Engineer: The target is FabZ, a 3-hydroxyacyl-[acyl-carrier-protein] dehydratase from Planctomycetota, possibly just one domain of it: MSLEAIHAAIPHRAPMLLVDEIVSQEEDSIVCGKTFHAEEYFFQGHYPDQPIVPGVILCEATVQSGAILLSSKMKQQTGVPVLTRMADVKFKNMVRPGDSIEMSVKIDDIVSSAFYLTGVARVNGKVAARLSFTCTVAEAG

The starting binder is a 113-residue nanobody: EVQLVESGGGVVQPGGSLRLSCVASRIIERSFIMAWYRQTPGNQRDWLATIIDGGYTEYADSVKGRFTVSRDNAKNTVYLQMNSLRPEDTALYYCRDDVRDYWGQGTLVTVSS

Predicted starting complex, target first:
Amino acid sequence: MSLEAIHAAIPHRAPMLLVDEIVSQEEDSIVCGKTFHAEEYFFQGHYPDQPIVPGVILCEATVQSGAILLSSKMKQQTGVPVLTRMADVKFKNMVRPGDSIEMSVKIDDIVSSAFYLTGVARVNGKVAARLSFTCTVAEAG
Amino acid sequence: EVQLVESGGGVVQPGGSLRLSCVASRIIERSFIMAWYRQTPGNQRDWLATIIDGGYTEYADSVKGRFTVSRDNAKNTVYLQMNSLRPEDTALYYCRDDVRDYWGQGTLVTVSS
């Protein structure tokens, strides 16, 4: 899947965009990919002598993958999905420059305008980050 | 109480096949992400394969083309079909629920002539 599809699905752009490809998509789930390069801005400070992808960046990549999934559910809506909650966040394995992750996200439930999701980022098949999160549709303007 | 139970391990000759099963006792909901790992004594558990509800699968390079992960939604069971087995595949094999963070106790596979 091309970067063009990602740009069409969510408004995120470099340097904040953390999804390189859509690997697989079903009605209520998605798998996306991201490869981390040494030039990523957050490696300048995290940490200069021991570059490690910050855990919050793994969370952001997973949430962006969820937003792509939600864009297909919201094609006739004018709002944008806004992250309103993250819960049960666990970090298991470190991700370093040169590593690729796959973010897997499932919609667990829809209650009114709120979407409840589970996400897992994996590096070489091993869990790097696991979280639950909630997105709510917010009106633009 | 929730347990993952692997079965289907045993002794097989090089070039042979085995099918491992993993069933979650007392869980009525299907797991979103299930994975297979293996471990030799003194080493870390190595990831082998992942299956996601909806059918997406991914494999480690060392087993790609020889191992196949699948699931039976009606039985809440995940399988690992292992073909063209080699002596270096000898290990204790585990399944894992990547969302619930549960491990099984493992099933032993021995590949020897």

Where does it sit?

Analyst: Mostly on the target's strands, where V23, V31, V120 and V127 offer nonpolar surface among charged residues such as E102, K106, R122 and R130. All three CDRs take part, and the binder's framework W47 rests on target residues N124, G125 and K126. Numbering is sequential along each chain, with no antibody scheme. Every structure and binding outcome here is computed, not measured.

Engineer: If the binder takes F32W and G54T together, does it lose grip on the target?

Analyst: No, its predicted grip tightens greatly. In CDR1, tryptophan keeps phenylalanine's contacts with target S104, V105 and K106, and its larger ring also reaches T118. In CDR2, glycine only grazes target E26, whereas threonine packs against it. Both plausibly fill out the interface, though their contributions can't be separated. This mutant becomes the parent sequence, the best so far, on which new mutations are made and judged.

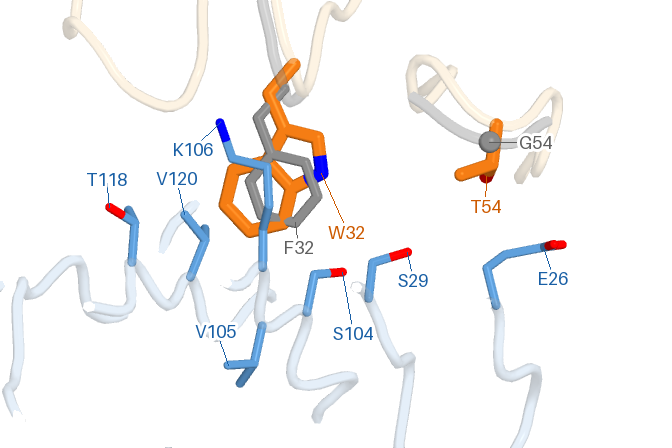
F32W and G54T near target E26, S104, K106 and T118, with old side chains gray, new ones orange and target residues blue. Each close-up shows one of several predicted models, with close polar atoms joined by dashes; a bond that most other predictions lack is treated as absent in the text.

Engineer: What's the verdict on V99L?

Analyst: Unfavourable, with much weaker predicted binding. In the parent sequence, this CDR3 valine makes a backbone hydrogen bond to target R130. Leucine leans against R130 but loses the bond, suggesting that a different side-chain shape disturbs how the loop sits. Valine stays.

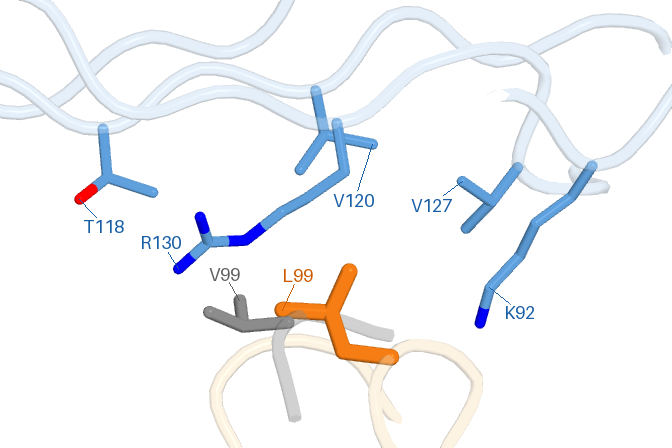
V99L with target T118, V120, V127 and R130.

Engineer: Characterise the binding outcome of T50N.

Analyst: Impaired binding, by the prediction. The CDR2 threonine only brushes target R122 and G125, while asparagine forms a hydrogen bond to the G125 backbone. That looks like a gain, so the contacts don't explain the result. Threonine is retained.

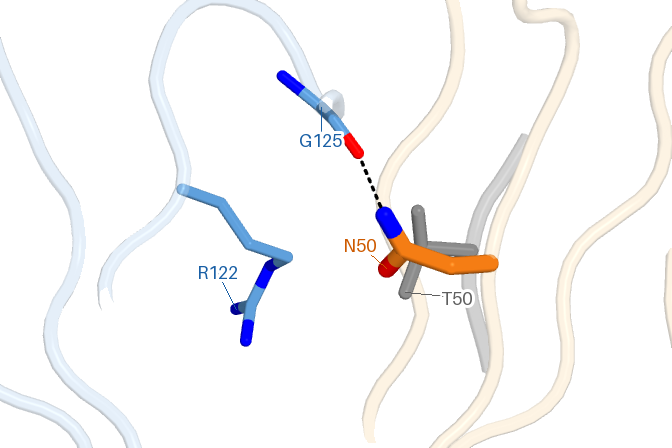
T50N beside target R122 and G125.

Engineer: Does Y56A weaken or strengthen the grip?

Analyst: It is predicted to weaken it severely. This CDR2 tyrosine lays its ring against target V23 and V31 and hydrogen-bonds to E102, suiting a patch that is part greasy, part acidic. Alanine has neither ring nor hydroxyl, and the mutant can't be placed reliably on the target. It is dropped.

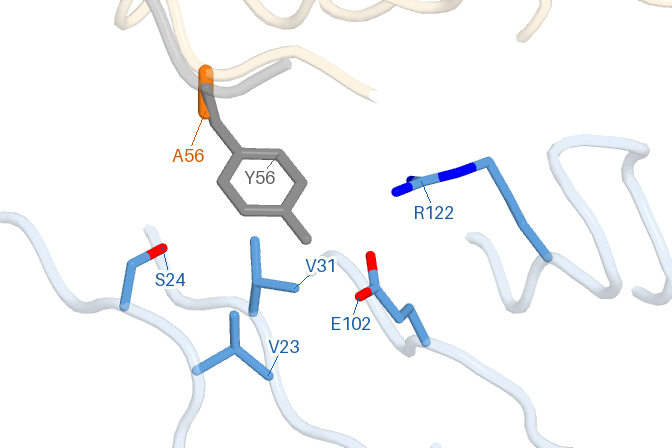
Y56A with target V23, V31 and E102.

Engineer: Would the nanobody bind better or worse after I33V plus V99I?

Analyst: Far worse, as modelled, and it shifts position. In CDR1, valine 33 keeps isoleucine's contact with target V120 and adds V127. Isoleucine 99 trades the backbone bond to target R130 for bonds to K90 and K92, and packs against V127 and R130.

Elsewhere, binder T50 bonds to the target's G125 backbone, and binder D53 and T54 engage target K106. But T54 leaves target E26, and binder D98 leaves target V127. The new contacts apparently don't make up for the old arrangement. Neither mutation can be blamed alone, and neither is kept.

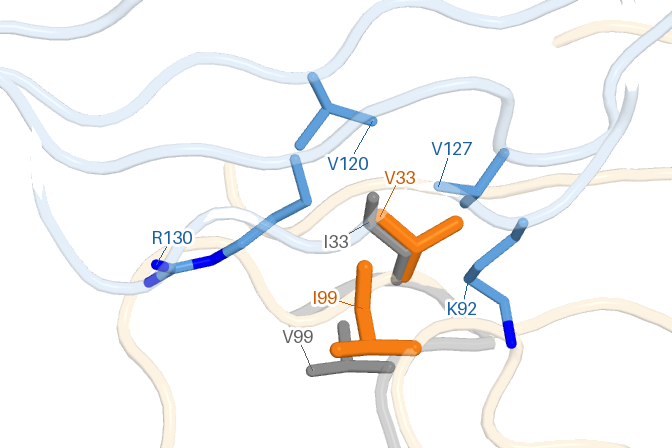
I33V and V99I near target K92, V120, V127 and R130, with the old binder laid onto the new pose.

Engineer: If D98Y is made, does binding suffer?

Analyst: Yes, predicted binding suffers badly. The CDR3 aspartate rests against target V127. An aromatic ring might seem a better partner for valine, but this mutant has no trustworthy pose. The position may depend on aspartate's particular size or charge, and it stays aspartate.

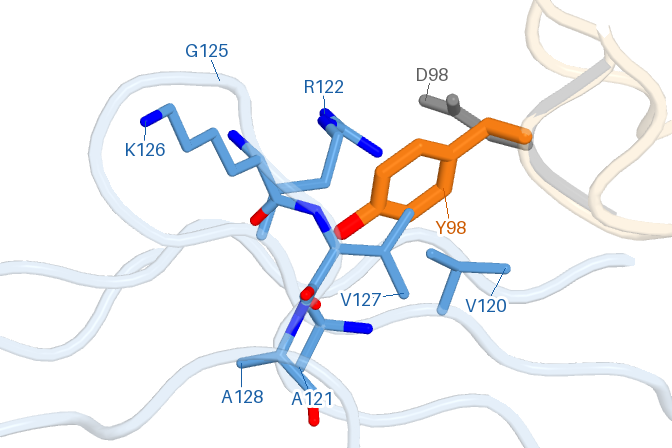
D98Y near target V120, R122 and V127, with the mutant laid onto the parent sequence's pose.

Engineer: Would the Y56S mutant lose its hold on the target?

Analyst: Yes, its hold is expected to loosen sharply. Serine has a hydroxyl, but is probably too short to stand in for tyrosine's bond to target E102, and has no ring to cover V23 and V31. No dependable pose emerges, and the parent sequence stands.

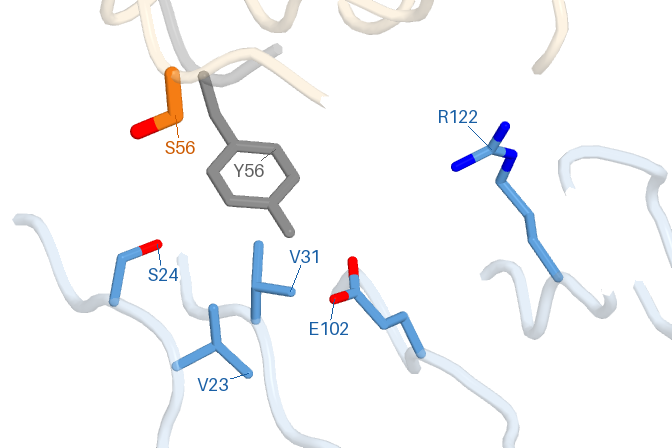
Y56S with target V23, V31 and E102.

Engineer: What's the verdict on I33L with D101N?

Analyst: Strongly unfavourable for predicted binding. Leucine packs against target V120 just as isoleucine does. In CDR3, aspartate 101 has a salt bridge with target K92, while neutral asparagine hardly meets that lysine. The lost charge pair is the likelier cause, although leucine's different branching could contribute. Both mutations are set aside.

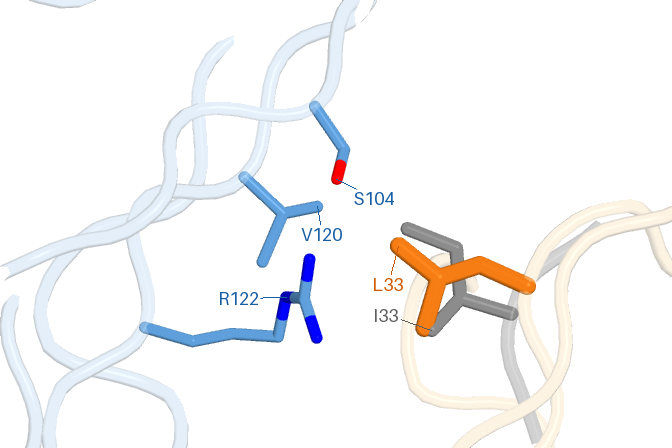
I33L with target S104, V120 and R122.

Engineer: Characterise binding with D98S and V99P together.

Analyst: Heavily impaired, in the prediction. The parent sequence uses these neighbours to touch target V127 and bond to R130, whereas the mutant finds no convincing placement. Serine removes a charge, and proline restricts the backbone and lacks an amide hydrogen. Either could upset CDR3, and neither goes forward.

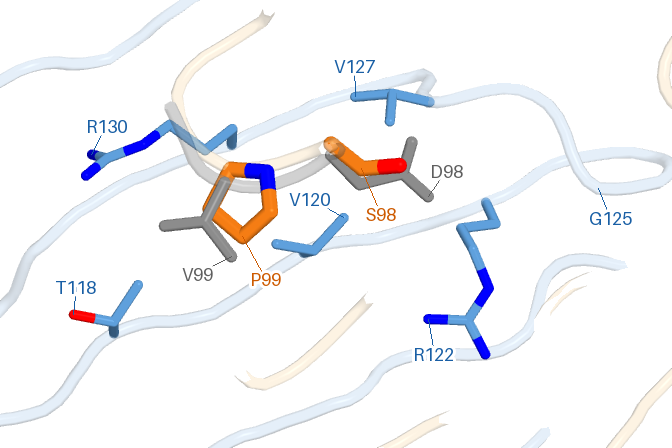
D98S and V99P near target V120, V127 and R130, with the mutant laid onto the parent sequence's pose.

Engineer: Does combining W32I and V99F weaken or strengthen the grip?

Analyst: It weakens the computed grip a great deal. Isoleucine replaces the broad ring lying across target S104, V105, K106 and T118, while phenylalanine adds bulk at the position that bonds to R130. The pose becomes uncertain, perhaps from a gap in one place, crowding in the other, or both. The parent sequence is unchanged.

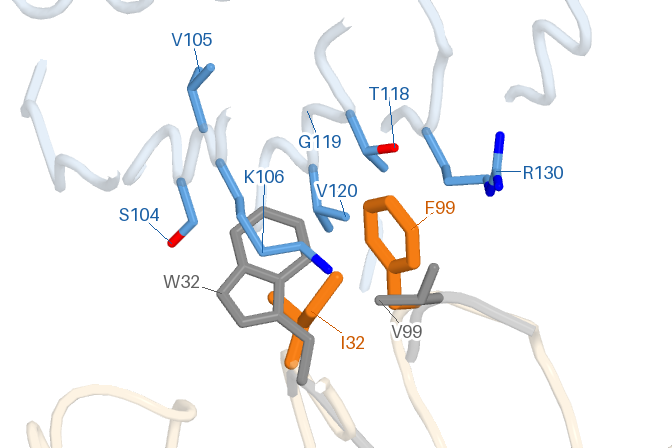
W32I and V99F near target S104, K106, T118 and R130, with the mutant laid onto the parent sequence's pose.

Engineer: Is binding better or worse after Y56K?

Analyst: Much worse, the prediction says. Lysine turns the hydrogen bond with target E102 into a salt bridge, but gives up the packing on V23 and V31. Binder T50 also gains a bond to the target's G125 backbone, and binder D53 a salt bridge with target K106. These polar gains seem unable to replace the ring, so tyrosine remains.

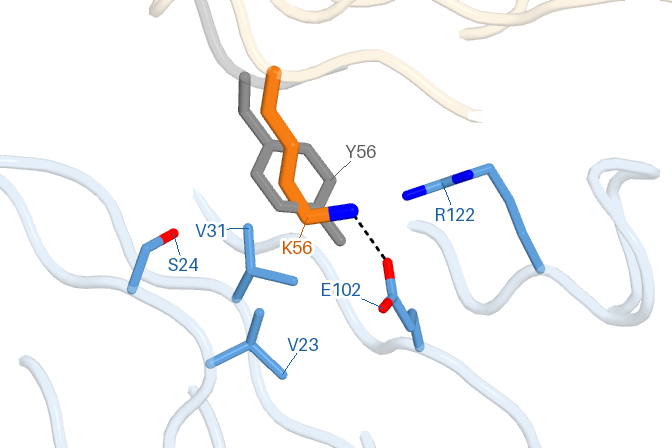
Y56K with target V23, V31 and E102.

Engineer: Would binding suffer with Y56G?

Analyst: Yes, it is expected to suffer greatly. Glycine leaves no side chain for target V23, V31 or E102 and makes the backbone more flexible. As with alanine and serine, the binder has no reliable pose, and the mutation is discarded.

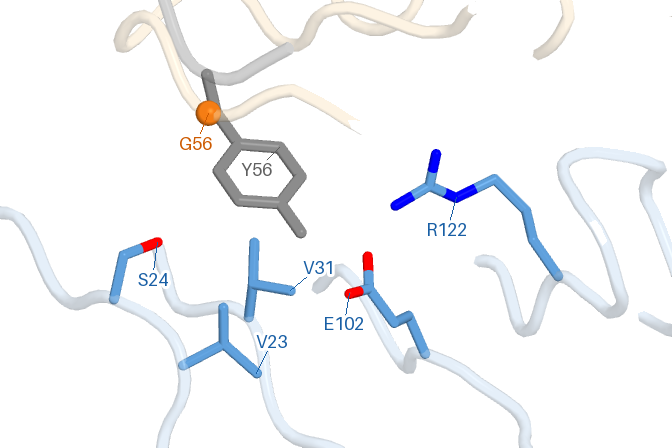
Y56G with target V23, V31 and E102.

Engineer: Does the R96K mutant lose grip?

Analyst: No, its predicted grip stays about the same. The arginine at the base of CDR3 lies near target K92, another positive charge. Lysine no longer sits close to it and only skims target V127. That like-charge pairing presumably costs little, and with no clear gain, arginine stays.

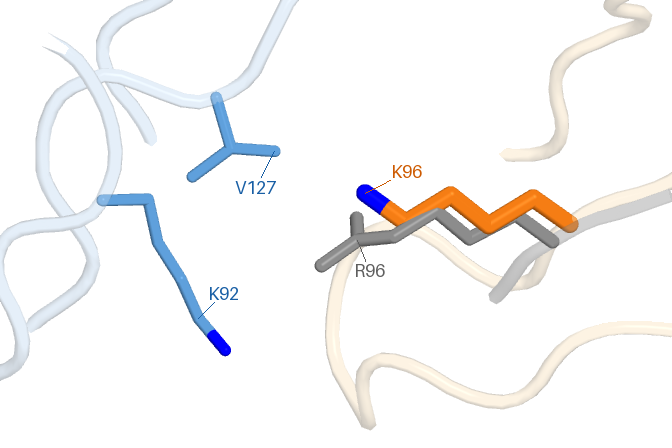
R96K with target K92 and V127.

Engineer: What's the verdict on T50Y with T54N?

Analyst: Unfavourable, with far weaker modelled binding. Where threonine 50 makes only glancing contact, tyrosine packs against target R122 and hydrogen-bonds to E102. Asparagine 54 keeps threonine's contact with target E26, and binder D98 gains packing and a salt bridge with target R122. These richer contacts don't account for the decline, and the pair leaves the cause unresolved. Both threonines stay.

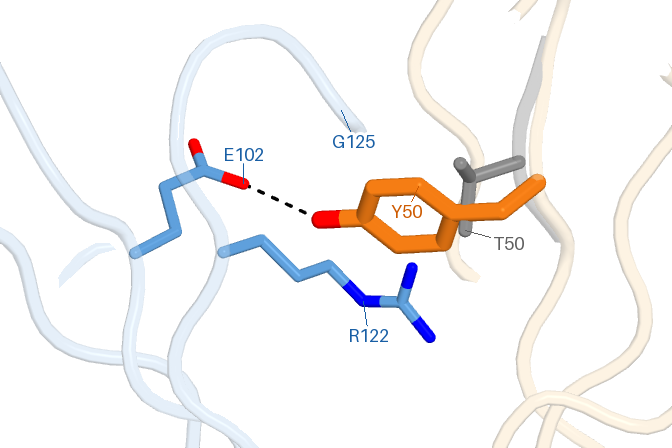
T50Y with target E102, R122 and G125.

Engineer: Characterise the effect of T54Y on binding.

Analyst: Severely impaired binding is predicted. Threonine fits against target E26, but with tyrosine the binder can't be positioned with any certainty. The ring may be too bulky for this spot, so threonine is kept.

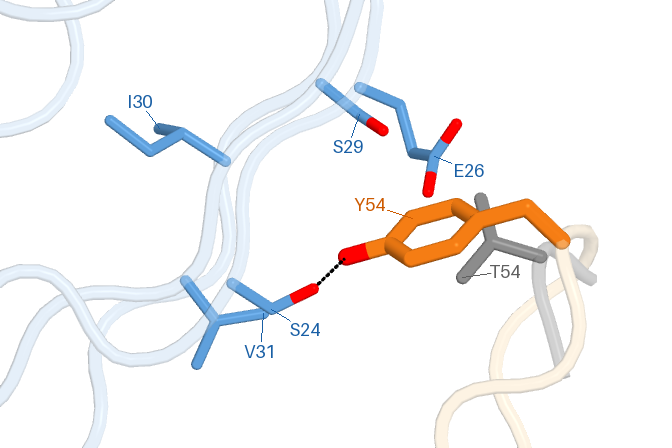
T54Y with target S24, E26, S29 and V31.

Engineer: Does Y56N weaken or strengthen the hold?

Analyst: It weakens the predicted hold markedly. Asparagine can donate hydrogen bonds, but lacks tyrosine's reach toward target E102 and its nonpolar face for V23 and V31. No credible pose results, which again points to the ring. The parent sequence keeps Y56.

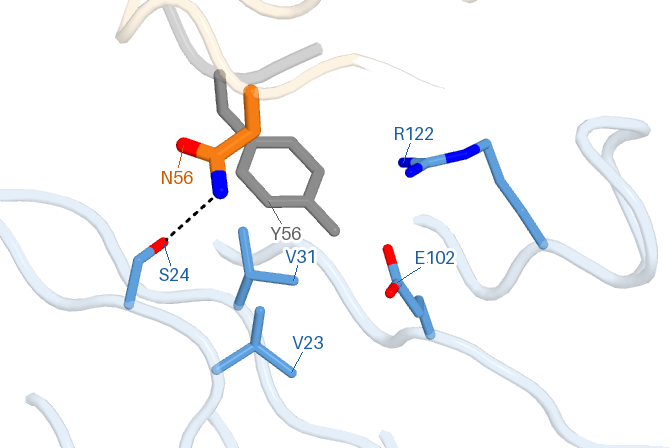
Y56N with target V23, V31 and E102.

Engineer: Would the nanobody bind better or worse after E58R?

Analyst: Better, according to the prediction. This CDR2 glutamate forms a salt bridge with target R122 but also sits near the negative E102. Arginine gives up the R122 bridge and pairs with E102 instead. Turning that repulsion into attraction appears to outweigh the loss, and unlike Y56K it leaves the tyrosine ring in place. E58R joins the parent sequence.

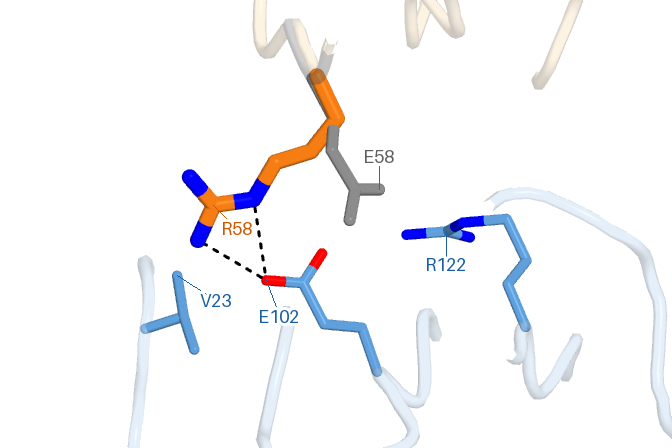
E58R with target V23, E102 and R122.

Engineer: If D98S is made on its own, does binding suffer?

Analyst: Yes, predicted binding falls steeply. Aspartate packs against target V127, while serine scarcely reaches it. Since both smaller serine and larger tyrosine fare poorly, aspartate's fit or its charge, with target R122 nearby, probably matters. The mutation is not kept.

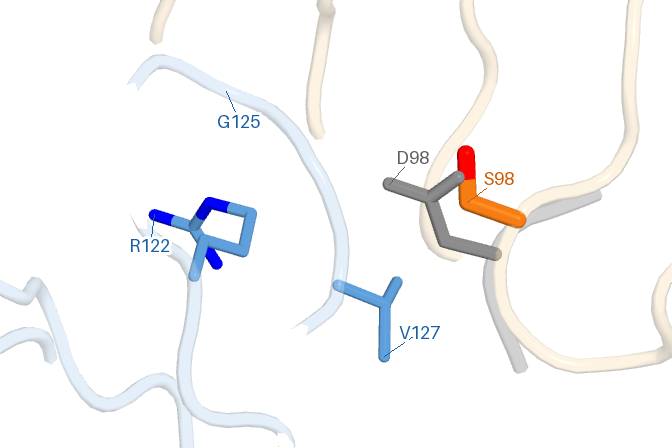
D98S with target R122, G125 and V127.

Engineer: Which design comes out best overall?

Analyst: The one carrying F32W, G54T and E58R. It has a confidently modelled interface and is predicted to bind far better than the start: EVQLVESGGGVVQPGGSLRLSCVASRIIERSWIMAWYRQTPGNQRDWLATIIDTGYTRYADSVKGRFTVSRDNAKNTVYLQMNSLRPEDTALYYCRDDVRDYWGQGTLVTVSS

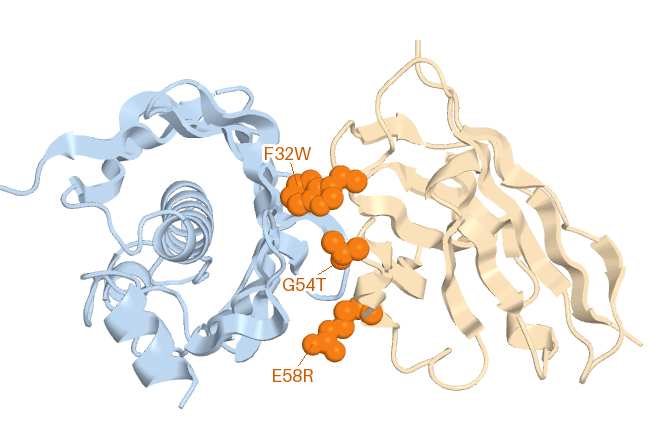
The final complex, with the target pale blue, the binder pale orange and the side chains that differ from the start as orange spheres.

Engineer: So what does this target want from a binder?

Analyst: The predictions favour aromatic rings on the target's strands, with matched charges around them. The clearest case is binder Y56, covering target V23 and V31 while bonding to E102, with R58 supplying a positive partner for that same glutamate. They also favour W32 across target S104 to K106 and T118, and a compact T54 against E26, though those two are supported as a pair.

In CDR3, they favour D98 against target V127 and V99 with its backbone bond to R130. Binder D101 pairing with target K92 and binder I33 on target V120 look worth keeping, but neither is changed alone. Framework Y37 and W47 rest on target K126 and its neighbourhood and are untested, while binder position 96 accepts arginine or lysine.

The predictions argue against losing the ring at binder position 56, putting a ring at 54, enlarging 99 or replacing the aspartate at 98. They also caution against trusting an extra polar contact, since asparagine at 50 and lysine at 56 each add one and still lower predicted binding.